# Side-chain changes in a nanobody against a bacterial DUF4258 protein

The target is a bacterial DUF4258 domain-containing protein.

Target sequence: MKIKFSFHAIERIKERGIEKSIIFDAIASPDKMETSSVKSDRFLFKKIYFNLQHKRDHLLIIVCEKEEDVLKVITIIDTSKISKHF

Starting nanobody, numbered sequentially: QVQLVESGGGLVQAGGSLRLSCAASGRLSSYLALGWFRQAPGKERDIVAAILNGDDDTYYADSVKGRFTISRDNAKNTVYLQMNSLKPEDTAVYYCNAARLDSPTGRFYTSWGQGTQVTVSS

Structure prediction before any mutation:
């Protein structure tokens, strides 16, 4: 299965200043991976990481949709509200 | 389900080279991500290099950029890490990693090899 990033996801990663190491680590070794209860072709990669700018742990959520043999990264969410979203 | 076997580690002097290999039990083109991680004594396991399947996206840790090269051979189902200009700080156990999303079930699998020791003497 291939993974591809949408233009929107790339722009969100740049805007949030998420290092490439954290993106690749979240896909290769997520802390949690979920399917959406509402949309079965939607997948969430969740990774807790230390955010250097804010000097605290954040939760990175990589939001994907599966289309045939492609997993498309639609967007990312980066939040300090770990317990609410993990 | 997926077995990964690393080889090619050993003892080498600073400035030397090693090539690590990771043989996979399945087709490499079926994985979302393939990578090398390392763990030095008393430290957390860290990502060294990775390939995402699809966009030729590769990642290298800043500490290895320009010295290490990740590659794959789909015909041999093998992932490689070419390590040049080795430093004592590169001393660690190196692990191969593969991530797969099983399409029929929607289940995600992360597989790790047993690791291969790389020791770089000064």
């Amino acid at each position: 299965m291939k993974i591809k990033f949408s233009f929107h996801a790339i722009e969100r990663i740049k805007e949030r200043g998420i290092e490439k190491s954290i993106i690749f680590d979240a896909i290769a070794s997520p802390d949690k991976m979920e399917t959406s209860s509402v949309k079965s072709d939607r997948f969430l990669f969740k990774k807790i990481y230390f955010n250097l700018q804010h000097k605290r742990d954040h939760l990175l959520i990589i939001v994907c949709e599966k289309e045939e043999d492609v997993l498309k990264v639609i967007t990312i969410i980066d939040t300090s509200k770990i317990s609410k979203h993990f | 389900q997926v077995q990964l076997v690393e080889s090619g580690g050993g003892l080498v002097q600073a400035g030397g080279s090693l090539r690590l290999s990771c043989a996979a039990s399945g087709r490499l083109s079926s994985y979302l991500a393939l990578g090398w991680f390392r763990q030095a004594p008393g430290k957390e396991r860290d990502i060294v290099a990775a390939i995402l399947n699809g966009d030729d996206d590769t990642y290298y840790a800043d500490s290895v950029k320009g010295r290490f090269t990740i590659s794959r051979d789909n015909a041999k189902n093998t992932v490689y890490l070419q390590m040049n200009s080795l430093k004592p700080e590169d001393t660690a156990v190196y692990y191969c990693n593969a991530a797969r999303l099983d399409s029929p079930t929607g289940r995600f699998y992360t597989s790790w090899g047993q690791g291969t020791q790389v020791t770089v003497s000064s």

All structures and outcomes here are computed, with each change's effect inferred from a predicted interface rather than measured.

## S30I, Y31R and N97L

In CDR1, Ser30 makes a backbone hydrogen bond with target Met1, which Tyr31 only brushes. Asn97 in CDR3 grazes target Ala28. I'm flagging S30I, Y31R and N97L as probably far looser than the baseline, the starting design. No reliable pose emerges, so contacts cannot identify a culprit.

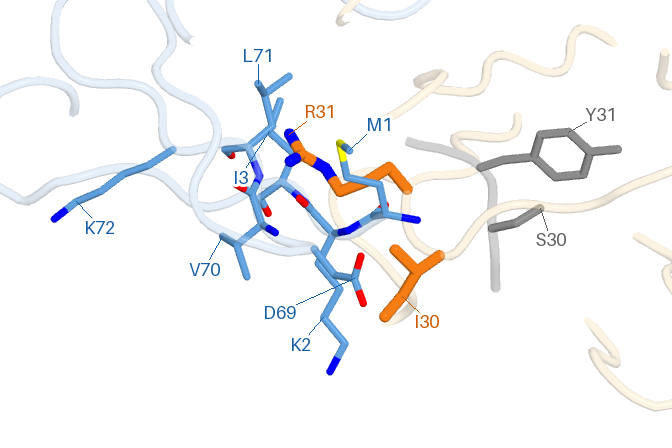
Y31R and S30I overlaid on the earlier pose near target Met1 and Lys2, with old side chains gray, new ones orange and target residues blue. Here and below, any dashes link polar atoms that lie close in one sampled model; a bond that most other predictions lack is treated as absent in the text.

## Y31I, D57E and T58I

Tyr31 skims target Met1, while in CDR2 Asp57 rests against target Phe24 and Thr58's backbone hydrogen-bonds to target Lys20. For the Y31I, D57E and T58I variant, predicted affinity declines. Ile31 remains peripheral and neither new CDR2 residue holds a contact, which may explain the loss.

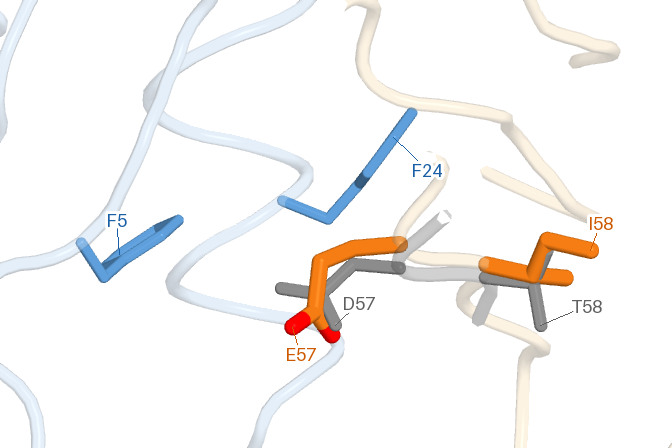
D57E and T58I with target Phe5 and Phe24.

## L32W

Leu32 in CDR1 sits against target Met1, Phe45 and Leu71. The predicted outcome of L32W is a large loss of engagement. The model finds no convincing placement, suggesting that tryptophan is too bulky for this hydrophobic patch.

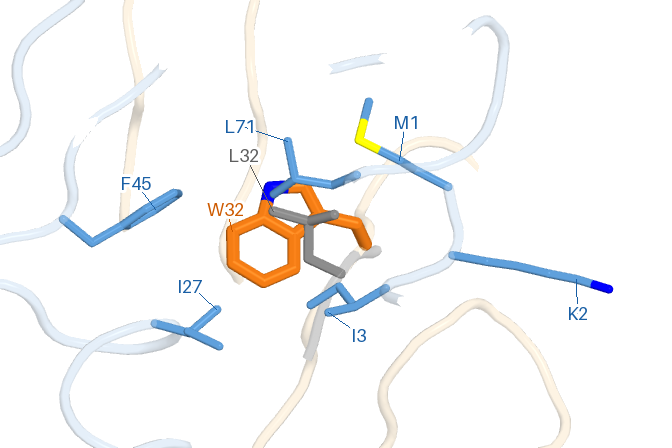
L32W with target Met1, Phe45 and Leu71.

## Y31F, A50M and N53P

Tyr31 lies at the edge of target Met1, and Ala50 in CDR2 touches target Phe24. Asn53 contacts target Lys2 and hydrogen-bonds to the backbones of Met1 and Ile3. Together, Y31F, A50M and N53P probably bind far more loosely, with no dependable pose. Proline is one suspect, since it lacks a backbone NH to donate.

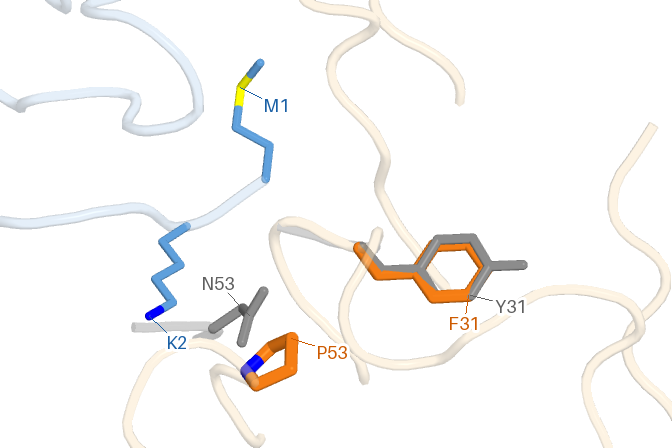
N53P and Y31F overlaid on the earlier pose near target Met1 and Lys2.

## L32F, A50L and T58R

Leu32 meets target Met1, Phe45 and Leu71, Ala50 meets target Phe24, and Thr58 bonds to target Lys20. With L32F, A50L and T58R, predicted affinity holds steady. Phe32 adds target Ile3 and Ile27, and Leu50 adds Ala28, but Arg58 finds no lasting partner and neighboring contacts disappear. Gains and losses may cancel, and the baseline stays.

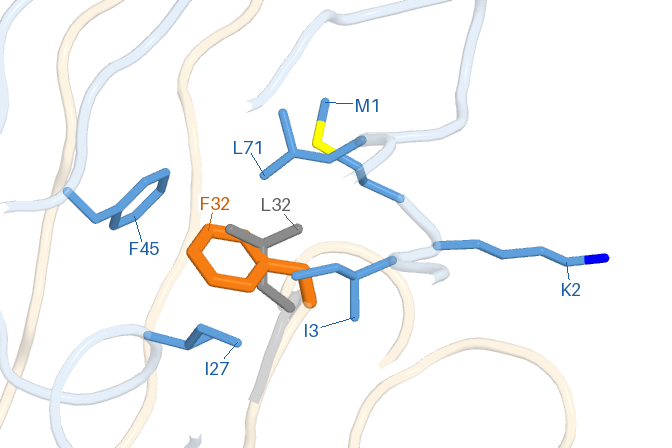
L32F with target Ile3, Ile27 and Phe45.

## G106N

Gly106 in CDR3 only grazes target Met33, Thr35 and Phe43. The computed result of G106N is better engagement, making this the new baseline. Asn106 lies against target Phe43 and hydrogen-bonds to Lys66, while binder Ser103 loses its bond to that lysine. A small amide seems to suit this spot by offering both packing and a polar partner.

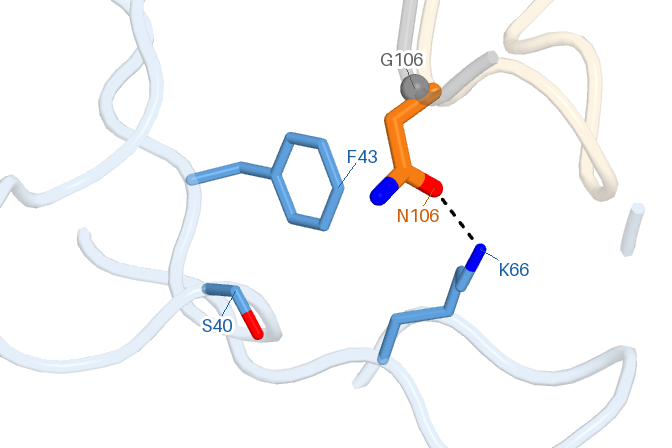
G106N with target Phe43 and Lys66.

## N53Y, Y59R and L101W

Asn53 bonds to the target's Met1 and Ile3 backbones. Tyr59 in CDR2 covers target Lys20, Ser21 and Phe24, and Leu101 in CDR3 touches target Met1, Phe43 and Leu71. I'm flagging N53Y, Y59R and L101W as probably much looser. No trustworthy pose remains. Crowding, or placing arginine beside target Lys20, could contribute.

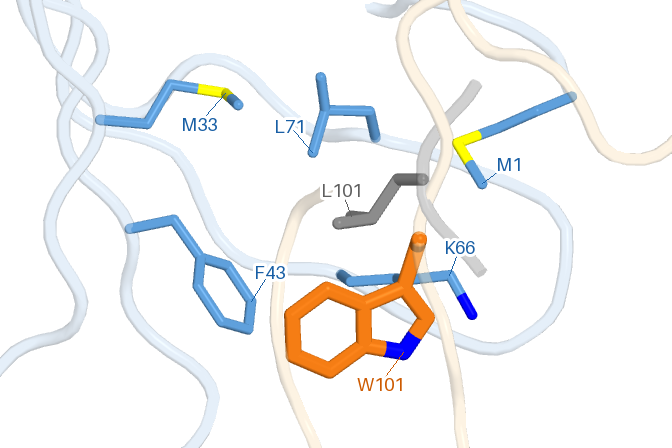
L101W with target Met1, Phe43 and Leu71.

## G54L and F108L

Gly54 in CDR2 brushes target Lys2 and Ile3, while Phe108 in CDR3 nestles against target Pro30, Met33 and Phe45. For G54L with F108L, predicted affinity drops sharply and the pose becomes uncertain. The binder may need glycine's backbone freedom, phenylalanine's broad face, or both.

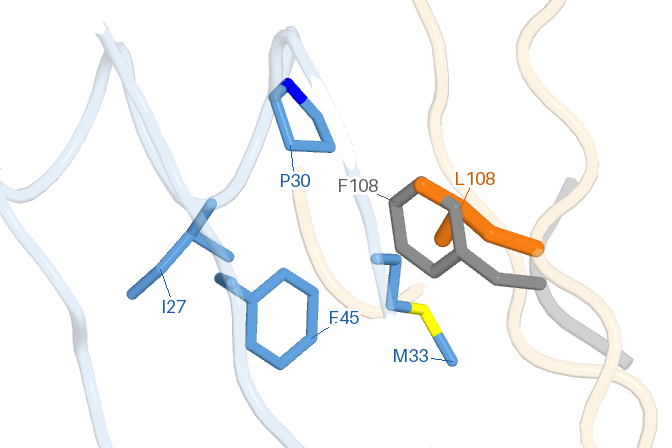
F108L with target Pro30, Met33 and Phe45.

## A33P and L101E

Ala33 in CDR1 touches target Ala28, and Leu101 touches target Met1, Phe43 and Leu71. The modelled outcome of A33P with L101E is a large loss. The binder docks differently, with Pro33 against target Phe5, Phe7 and Ile10, and Glu101 salt-bridged to Lys20. Plausibly, the original site accommodates neither the charge nor the proline well, though their effects are not separated.

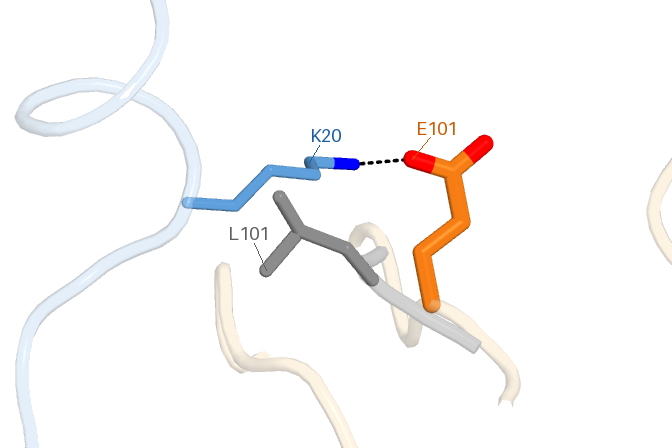
L101E with target Lys20, the old binder overlaid on the new pose.

## L32I and A33I

In the current baseline, Leu32 contacts target Met1, Ile3, Ile27, Phe45 and Leu71, while Ala33 reaches only Ala28. L32I with A33I is probably tighter and becomes the baseline. Ile32 gives up target Leu71, but Ile33 spans Phe24, Ile27 and Ala28, and binder Ser29 gains a backbone bond with target Met1. Fuller coverage of the target's helix is a likely reason, although neither change is tested alone.

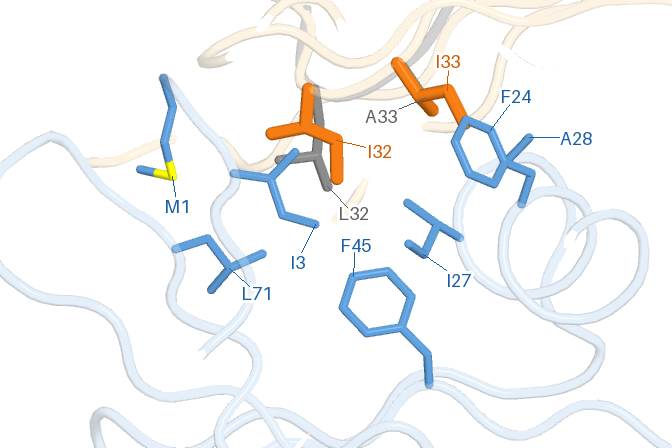
L32I and A33I with target Phe24, Ile27, Ala28 and Phe45.

## N53L and Y59L

Asn53 touches target Lys2 and bonds to the Met1 and Ile3 backbones, while Tyr59 lies over target Lys20, Ser21 and Phe24. For N53L with Y59L, computed affinity falls steeply. Leu59 keeps the same partners, but Leu53 loses both hydrogen bonds, and binder Ser29 loses its bond too. That points toward position 53 without isolating it.

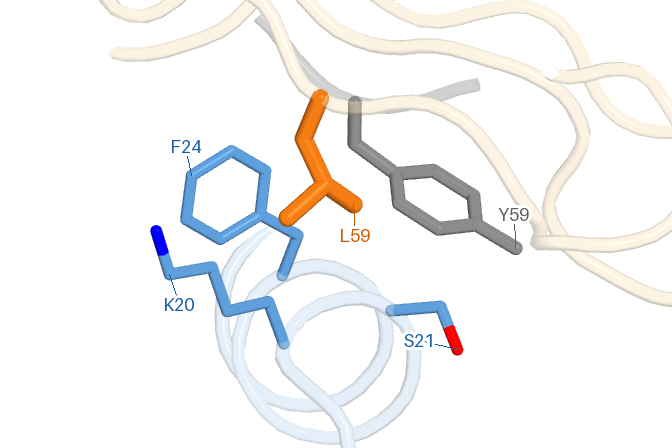
Y59L with target Lys20, Ser21 and Phe24.

## L52H

Leu52 in CDR2 fits against target Ile3, Phe5 and Phe24. The predicted effect of L52H is a large loss. His52 misses target Phe5, and the binder's Ile32 and Thr58 lose target Ile27 and Lys20, respectively. A polar ring seems poorly matched to this greasy cluster.

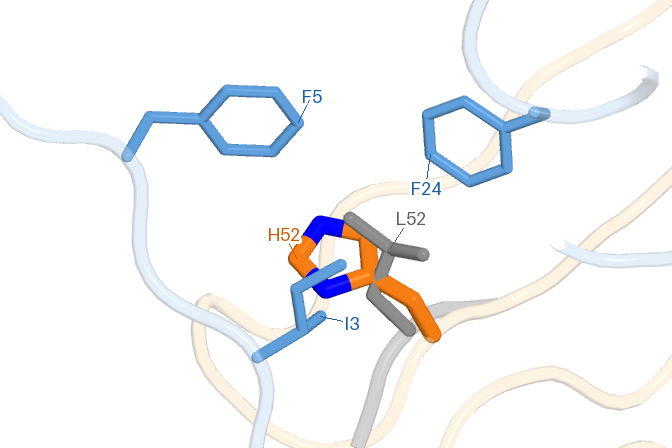
L52H with target Ile3, Phe5 and Phe24.

## D56G, L101I and T110S

Asp56 in CDR2 has no stable partner. In CDR3, Leu101 touches target Met1, Phe43 and Leu71, and Thr110 skims target Ala28 and Pro30. I'm flagging D56G, L101I and T110S as probably tighter, and all three carry forward. Gly56 stays out of contact, Ile101 keeps the same partners, and Ser110 hydrogen-bonds to the backbone of target Ala28. That bond may help, but the credit cannot be divided.

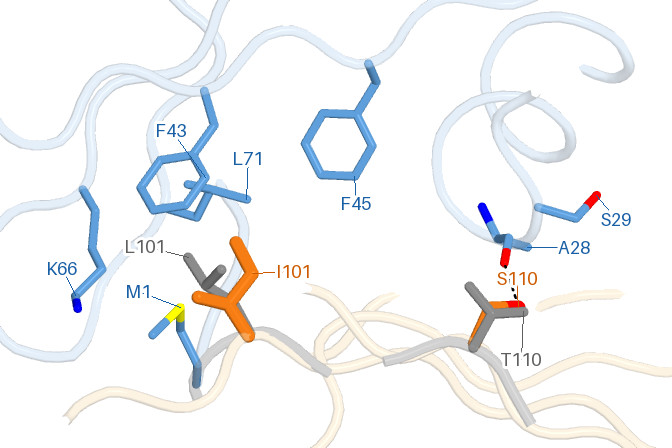
L101I and T110S with target Met1, Ala28, Phe43 and Leu71.

## I32P and L52M

Ile32 contacts target Met1, Ile3, Ile27 and Phe45, and Leu52 contacts target Ile3, Phe5 and Phe24. With I32P and L52M, expected affinity declines sharply. Pro32 loses target Ile27 and Phe45, and Met52 loses Phe5. The binder's Ser29 and Asn53 also shed their hydrogen bonds, suggesting that the hold on the target's N-terminus is disrupted.

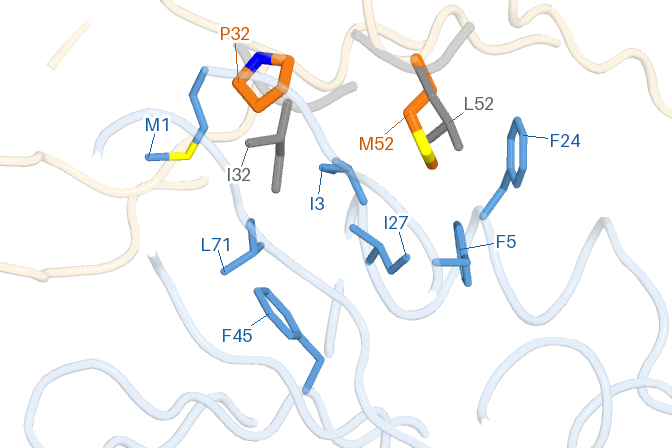
I32P and L52M with target Ile3, Phe5, Ile27 and Phe45.

## L52T

Leu52 again starts against target Ile3, Phe5 and Phe24. The computed outcome of L52T is a loss, though milder than with histidine. Thr52 keeps target Ile3 and Phe24 but, like histidine and methionine, misses Phe5. Leucine's particular shape and hydrophobicity appear to let it bridge all three.

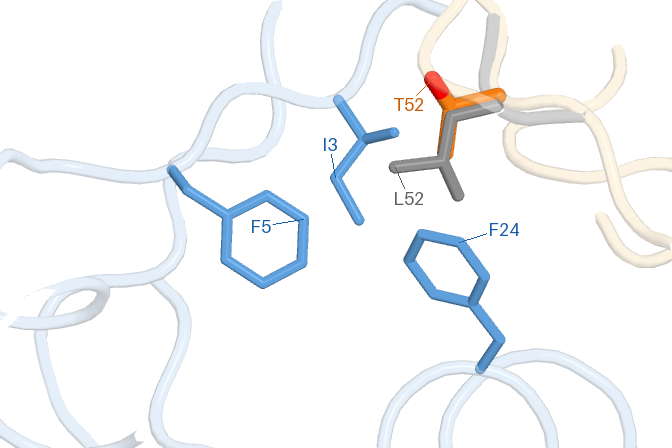
L52T with target Ile3, Phe5 and Phe24.

## F108W

Phe108 rests against target Pro30, Met33 and Phe45. F108W is probably far looser than the baseline. Trp108 keeps those partners, but the binder's Ile32 loses target Ile27 and its Ala99 loses target Ala28. The larger ring may push nearby binder residues off the helix.

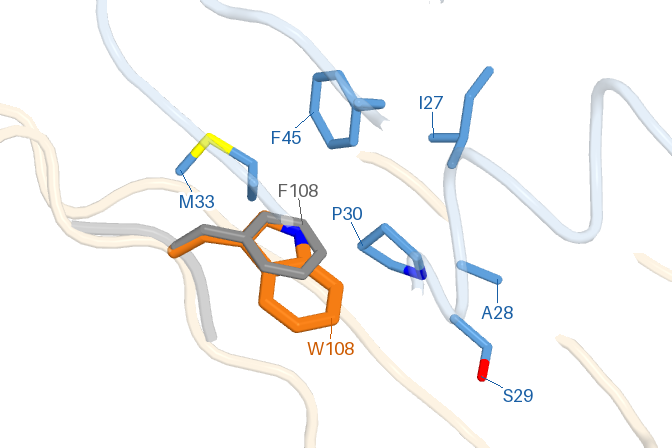
F108W with target Pro30, Met33 and Phe45.

## G54E and F108W

Gly54 lightly touches target Lys2 and Ile3, and Phe108 meets target Pro30, Met33 and Phe45. For G54E with F108W, predicted affinity is far lower. Glu54 only grazes target Lys2, without a salt bridge. Trp108 adds target Ile27, but binder Ile32 loses Ile27 and Phe45, and Asn53 loses its bond to target Met1. Crowding by tryptophan again seems likely, leaving glutamate's own effect unclear.

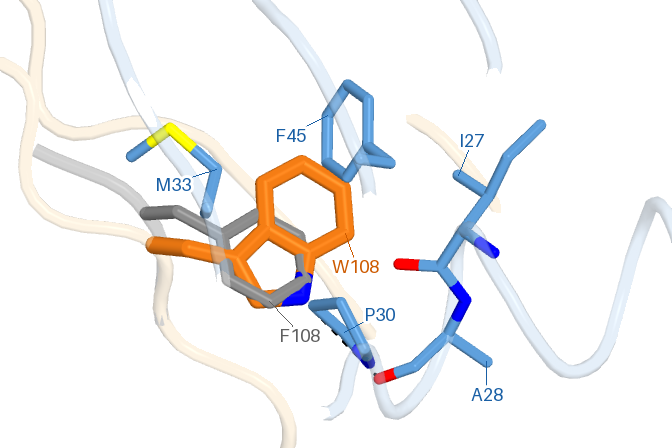
F108W with target Ile27, Pro30, Met33 and Phe45.

## The resulting design and what the target wants

The best design carries L32I, A33I, D56G, L101I, G106N and T110S, and is predicted to bind far better than the start.

Final sequence: QVQLVESGGGLVQAGGSLRLSCAASGRLSSYIILGWFRQAPGKERDIVAAILNGDGDTYYADSVKGRFTISRDNAKNTVYLQMNSLKPEDTAVYYCNAARIDSPTNRFYSSWGQGTQVTVSS

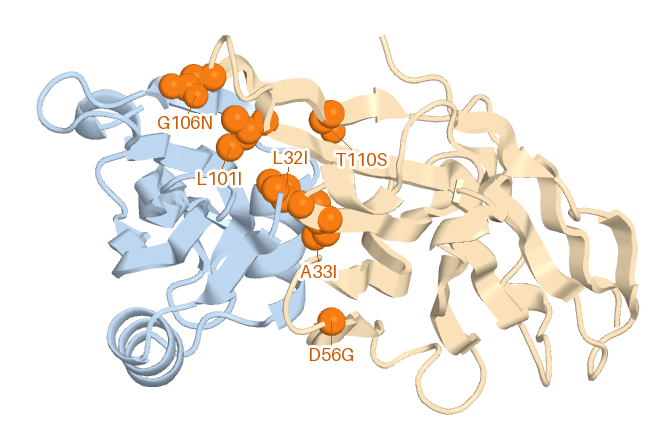
The final complex, with the target pale blue, the binder pale orange and changed side chains as orange spheres.

The predictions favor a closely fitted hydrophobic core. On the binder, that means isoleucine at 32 and 101 around target Met1, isoleucine at 33 against the Phe24 to Ala28 helix, and leucine at 52 to reach target Phe5. Phenylalanine at 108 suits target Pro30, Met33 and Phe45, while Tyr59 covers target Lys20, Ser21 and Phe24.

Around that core, they favor small hydrogen-bonding residues. Binder Ser29, Ser30 and Asn53 hold the target's N-terminal backbone, Asn106 bonds to target Asp41 and Lys66, and Ser110 bonds to the backbone of target Ala28.

The clearest things to avoid are tryptophan at binder positions 32 or 108 and histidine or threonine at 52. Proline at 32, 33 or 53, other replacements of Asn53 or Gly54, and glutamate or tryptophan at 101 also look unfavorable, though that evidence comes only from combined changes.